The target is a DUF4258 domain-containing protein from Actinomycetes.

Target sequence: MWHHLCYGFEVKIVRTTHFQQEQAADEITESEIALAWMRPELERESQDHPGAVVRTATVPDGSRVTVVGRSSSETLIFITTWRH

Starting nanobody, numbered sequentially along the chain: QVQLQESGGGLVQAGGSLRLSCAASGSISSNYDAGWYRQAPGKQRELVAAIDPDSIPDYANSVKGRFTISRDNAANTVYLQMNSLKPEDTAVYYCNVSQRDASGKLGHYWGQGTQVTVSS

Folding the sequences together gives this model.
Amino acid sequence: MWHHLCYGFEVKIVRTTHFQQEQAADEITESEIALAWMRPELERESQDHPGAVVRTATVPDGSRVTVVGRSSSETLIFITTWRH
Amino acid sequence: QVQLQESGGGLVQAGGSLRLSCAASGSISSNYDAGWYRQAPGKQRELVAAIDPDSIPDYANSVKGRFTISRDNAANTVYLQMNSLKPEDTAVYYCNVSQRDASGKLGHYWGQGTQVTVSS
Repeated sequence: MWHHLCYGFEVKIVRTTHFQQEQAADEITESEIALAWMRPELERESQDHPGAVVRTATVPDGSRVTVVGRSSSETLIFITTWRH
Repeated sequence: QVQLQESGGGLVQAGGSLRLSCAASGSISSNYDAGWYRQAPGKQRELVAAIDPDSIPDYANSVKGRFTISRDNAANTVYLQMNSLKPEDTAVYYCNVSQRDASGKLGHYWGQGTQVTVSS
């Protein structure tokens, strides 16, 4: 389960079916998701998903990747993602 | 296919304001993402603000409350209003636009950059 690289501790990472579909559609890699989530250049509160944050980073090919997630002390839920 | 022209940079005193413009021409639709990047001497280029096709803005923490990104879709132009400027904002500012072509392939376009210099 992908989650240890982000926090250094065990946090349950849940990817919704919608997130997985959007990830596949935009061909977003695991390293790009991790970059946007752990090293965001832009961050805002989600208007559509209460309690979630929207994080965006420029990835190595020069595109931008946004990841929307909601975290608690024990769980990180990845809700959606897209490439710009 | 898409050409971008930045303007509005210059020399300004700390605490002052500048408004950057990025005019897009060529084969551009209203359904593009845009952003402003900046690069200071000896530093990595960094994203400072972005705006999506629905005009939803987003900002780096270092500029929140001071900079405002906006767009005029009729003019295919993106703006960066920079207020309360600090010497740390000194950089070349670059406009970036991305959009998908008719086949769905993502394209990225960059302007030439415009210099912003903030004196103390």

All structures and binding outcomes here come from computation, and none has been measured.

What does A102R/S103P do, given that neither Ala102 nor Ser103 in the binder's CDR3 steadily touches the target? The calculation favors it, making it the current lead. The new residues make no steady contact either, and the binder's His108 loses its hydrogen bond to the backbone of target His84. The contacts do not explain the gain, though proline may stiffen the loop.

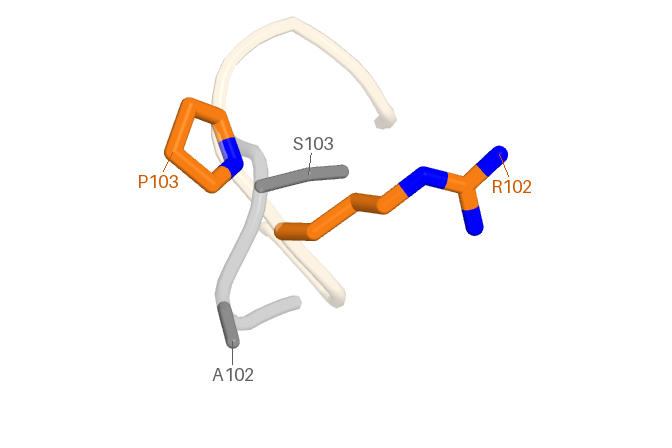
A102R/S103P, with old side chains gray, new ones orange, and no target residue (blue in other close-ups) near enough to draw. Only one of the repeated predictions is pictured each time, with dashes for its possible hydrogen bonds; the text counts only contacts that most of the models share.

In CDR3, Leu106 rests against target Arg83 and His84, and His108 against target Ser63. How does L106G/H108R fare? It is computed to be favorable and becomes the current lead. Gly106 makes no steady contact, while Arg108 stays on Ser63. The binder's Arg100 gives up its salt bridge to target Asp26, but Arg102 now pairs with both Glu22 and Asp26, and Ser98 hydrogen-bonds to the His84 backbone. The loop may have resettled to reach that acidic helix better.

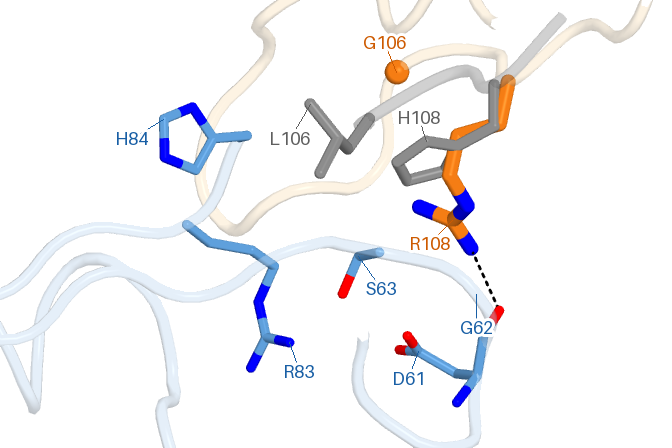
L106G/H108R beside target Asp61, Gly62, Ser63, Arg83 and His84.

CDR2's Asp58 lies against target Leu42 and forms a salt bridge with Arg44, while the binder's Ser98 bonds to target His84. What follows from D58I/S98Y? The calculation strongly disfavors it and finds no reliable pose. Branched isoleucine or bulky tyrosine may fit poorly, but their effects cannot be separated.

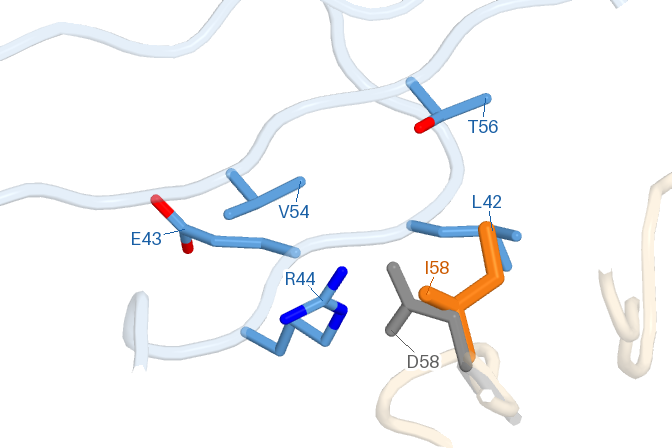
D58I near target Leu42, Arg44, Val54 and Thr56.

What about D58S/Y59D/R100G, which replaces the same Asp58, its neighbor Tyr59 (grazing target Leu42 and Glu43) and CDR3's Arg100 (grazing target Trp82 and His84)? It is computed to be highly unfavorable, with no dependable placement. Serine may cover too little surface, and Asp59 could put negative charge near Glu43.

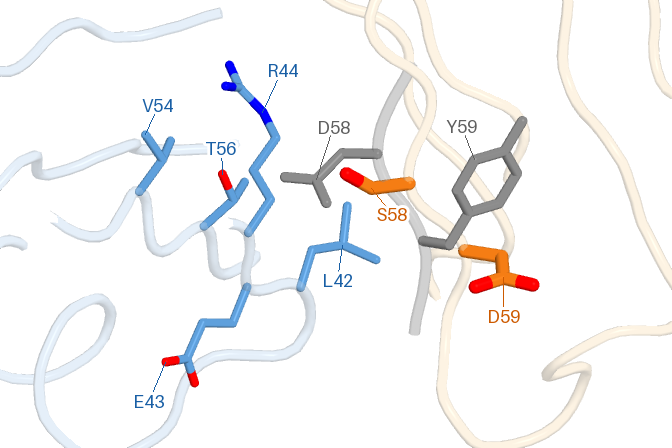
D58S/Y59D near target Leu42, Glu43 and Arg44.

CDR1's Asp33 presses against target His84 and hydrogen-bonds to it, and the binder's Arg108 touches target Ser63. Where does D33N/R108T lead? It is heavily disfavored by the calculation, and the pose becomes uncertain. Asparagine keeps aspartate's size, so the charge may matter, though threonine's short reach could equally be responsible.

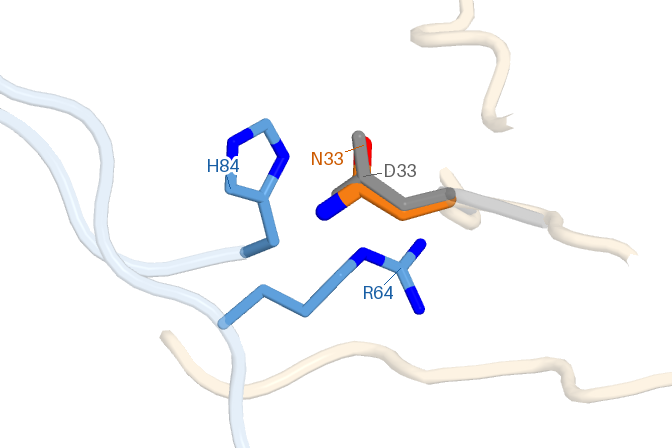
D33N near target Arg64 and His84.

How does I56D/R102H compare, when CDR2's Ile56 only brushes target Arg44 and the binder's Arg102 pairs with target Glu22 and Asp26? The computed change is very unfavorable, and no convincing complex emerges. Histidine, shorter and mostly neutral, probably cannot sustain those salt bridges.

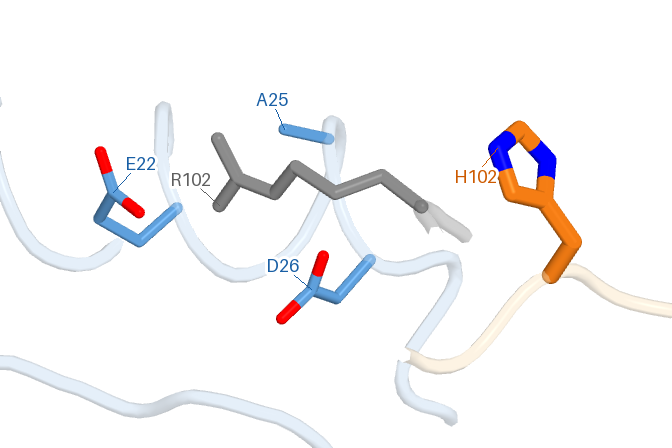
R102H beside target Glu22, Ala25 and Asp26.

The binder's Pro103 now sits against target Asp26 and Glu27, with Ile56 near Arg44 and Arg108 on Ser63. What comes of I56N/P103G/R108N? The calculation disfavors it sharply, leaving the binding mode unresolved. The asparagines offer less nonpolar surface or less reach, either of which might contribute.

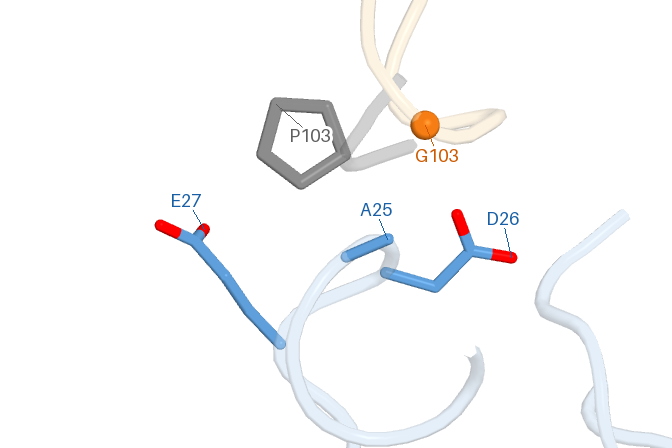
P103G beside target Ala25, Asp26 and Glu27.

And D58M/P103G, which alters the binder's contact with target Leu42 and Arg44 along with that proline on the helix? The computed outcome is essentially unchanged, so the current lead stays. Met58 spreads across target Leu42, Glu43, Arg44, Val54 and Thr56, and the binder's Ile56 settles against Arg44, while Gly103 merely skims the target. Broader packing may offset the lost salt bridge and proline. Glycine at 103 is tolerable here, which casts suspicion on the previous round's asparagines.

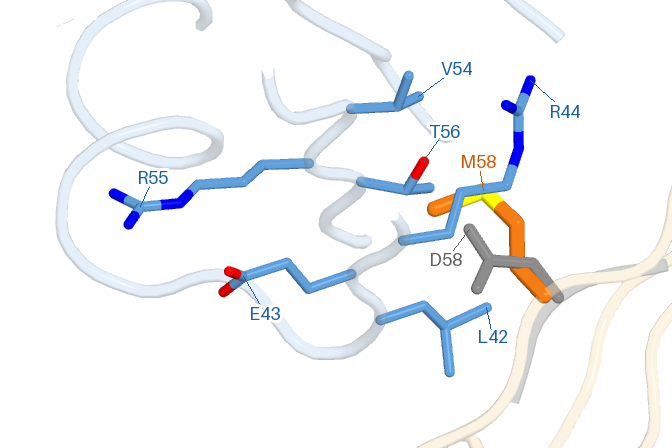
D58M against target Leu42, Glu43, Arg44, Val54, Arg55 and Thr56.

What happens with S98G/P103D, where the binder's Ser98 bonds to the target His84 backbone and Pro103 meets Asp26 and Glu27? It is strongly disfavored by the calculation, with no trustworthy pose. An aspartate beside those acids would probably be repelled, and glycine may loosen the loop.

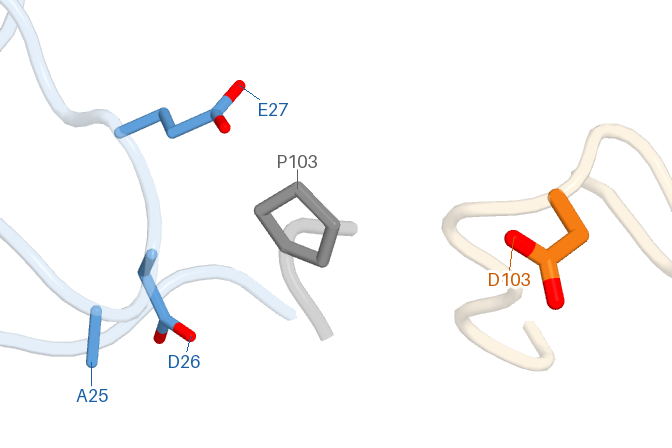
P103D beside target Ala25, Asp26 and Glu27.

CDR2's Asp52 has no steady partner, whereas the binder's Arg102 holds target Glu22 and Asp26 and Arg108 touches Ser63. How does D52N/R102S/R108H turn out? It is computed to be much less favorable, and cannot be placed with confidence. Histidine at 108 was compatible with earlier designs, so losing the Arg102 salt bridges seems the likelier cause.

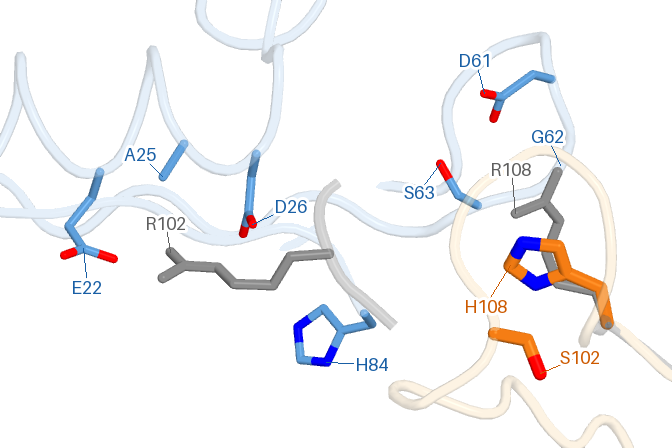
R102S/R108H with target Glu22, Asp26, Ser63 and His84.

What if R102G/P103F replaces both binder residues facing target Glu22, Asp26 and Glu27? The calculation disfavors this by a wide margin. Neither new residue makes steady contact, and the binder's Ser98 loses its bond to target His84. Glycine and phenylalanine have no charge to offer an acidic surface, which probably releases the loop's tip.

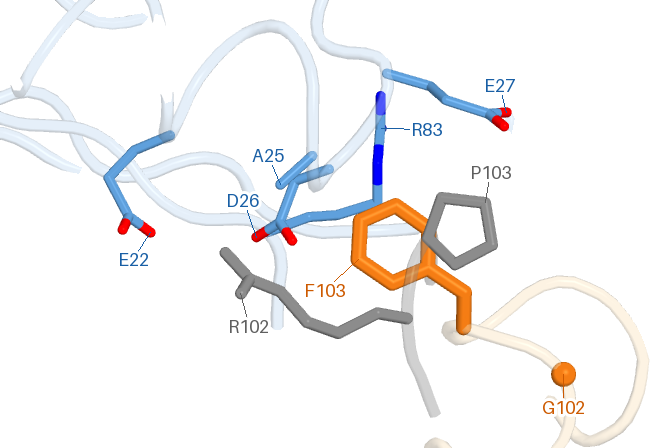
R102G/P103F near target Glu22, Asp26, Glu27 and Arg83.

CDR2's Ala50 lightly touches target Leu42 and Arg64, as the binder's Arg100 does Trp82 and His84. What does A50L/R100G bring? The result is computed to be highly unfavorable, without a settled pose. Leucine may crowd the interface, and glycine may make CDR3 too flexible. Such light contacts alone do not explain it.

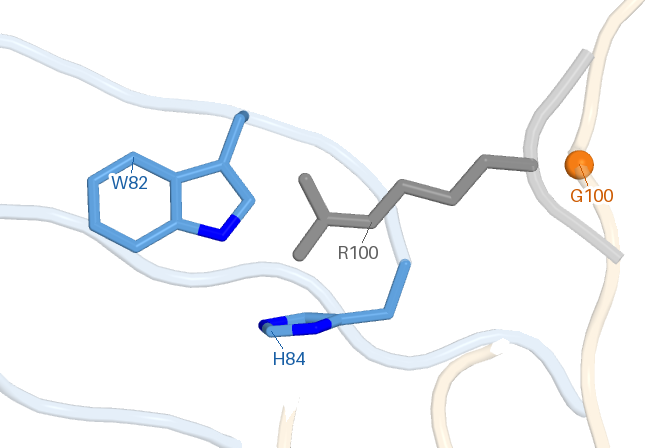
R100G near target Trp82 and His84.

How does D33Q/Y59L/S98R do, changing the binder's Asp33 and Ser98, both bonded to target His84, and Tyr59 at the edge of Leu42 and Glu43? The calculation weighs heavily against it and gives no reliable complex. Removing an acid and adding arginine may suit the surroundings of target Arg64 and Arg83 poorly.

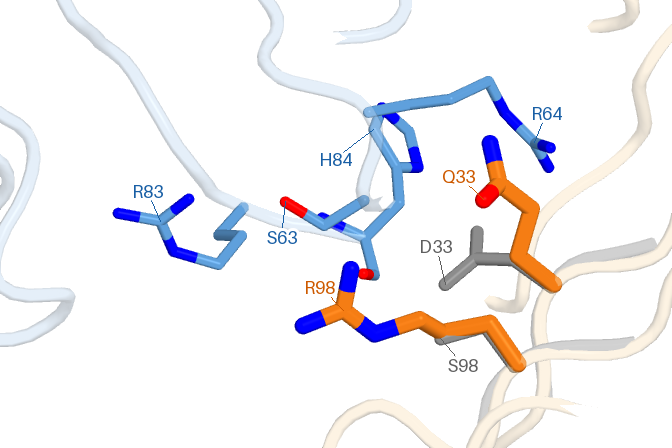
D33Q/S98R near target Ser63, Arg64, Arg83 and His84.

The binder's Asp33 meets target His84, and its Asp58 pairs with target Arg44. What is the effect of D33H/D58R? It is greatly disfavored by the calculation, and the placement is unclear. Arg58 would bring like charge toward Arg44, although the loss of Asp33 could matter as much.

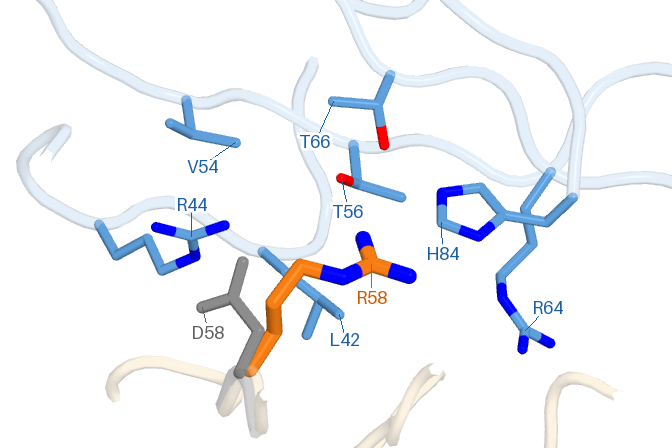
D58R near target Leu42, Arg44, Thr56 and Arg64.

What of D58M/Q99I/D101P, which pairs an edit at Asp58, on target Leu42 and Arg44, with edits at CDR3's Gln99 and Asp101, neither in steady contact? It is favored by the calculation and becomes the current lead. Met58 covers target Leu42 to Arg44 and Val54 to Thr56, and Pro101 rests on target Arg83, while Ile99 has no steady partner. The binder's Ile56, Arg100 and Arg108 gain packing on Arg44, His84 and Gly62, respectively. Its Ala34 and Ser98 lose hydrogen bonds to Arg64 and His84, and Pro103 leaves Asp26. Wider packing and a stiffer loop plausibly outweigh these losses, but no edit can be credited alone.

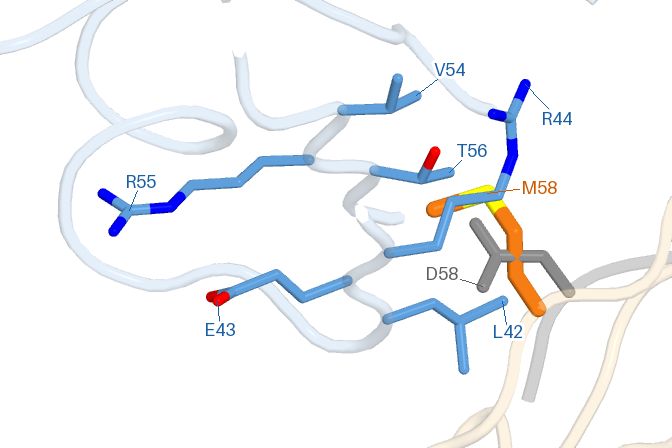
D58M against target Leu42 to Arg44 and Val54 to Thr56.

CDR2's Pro57 skims target Arg44, Tyr59 skims target Glu41 to Glu43, and the binder's Arg100 lies on His84. How is P57L/Y59L/R100W received? It is computed to be very unfavorable, with no credible pose. The leucines may reshape CDR2 around Met58, or tryptophan may be too bulky beside His84.

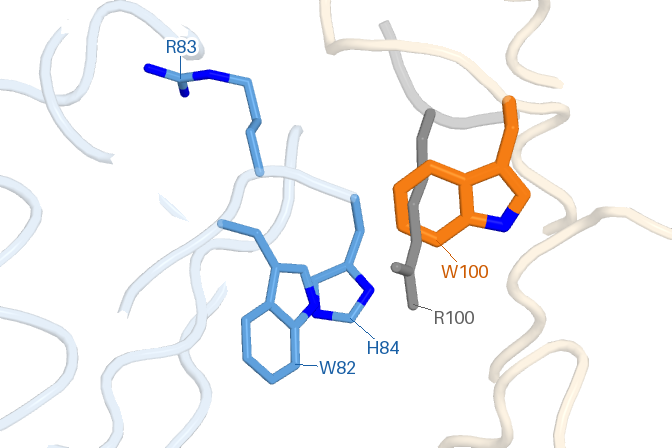
R100W near target Trp82, Arg83 and His84.

The best design overall carries A102R/S103P, L106G/H108R and D58M/Q99I/D101P. The calculation strongly favors it over the start and models its interface with confidence.

Final sequence: QVQLQESGGGLVQAGGSLRLSCAASGSISSNYDAGWYRQAPGKQRELVAAIDPDSIPMYANSVKGRFTISRDNAANTVYLQMNSLKPEDTAVYYCNVSIRPRPGKGGRYWGQGTQVTVSS

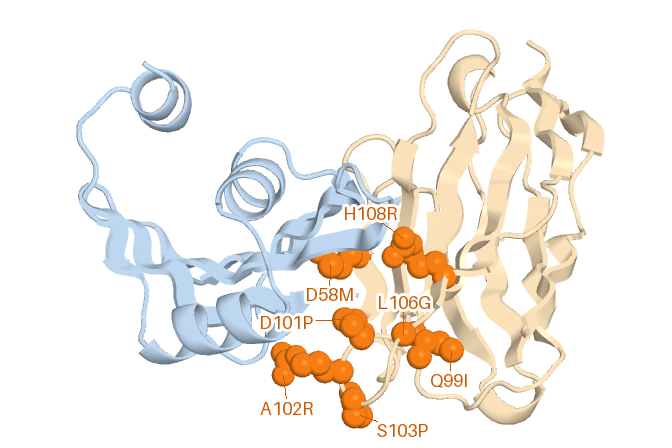
The whole final complex, with the target pale blue, the binder pale orange and side chains that differ from the start as orange spheres.

So what does this target want? The predictions favor a long, positive side chain at binder position 102 for target Glu22 and Asp26, and flexible, nonpolar methionine at 58, with Ile56, across the strands around target Leu42 and Arg44. They favor Asp33 and Arg100 at target His84, Pro101 at Arg83, and the reach of Arg108 toward Asp61, Gly62 and Ser63. Unedited binder residues also carry the interface: Tyr37 and Asn96 hydrogen-bond to target Arg64, Tyr37 also bonds to Thr58, Leu47 lies on Glu41 and Leu42, and Lys64 bonds to the Glu43 backbone.

The predictions argue against acid at binder position 103, positive charge at 58, and replacing Asp33, Tyr59, Arg100 or Arg102. Each of those changes came with other edits, so these cautions remain inferences.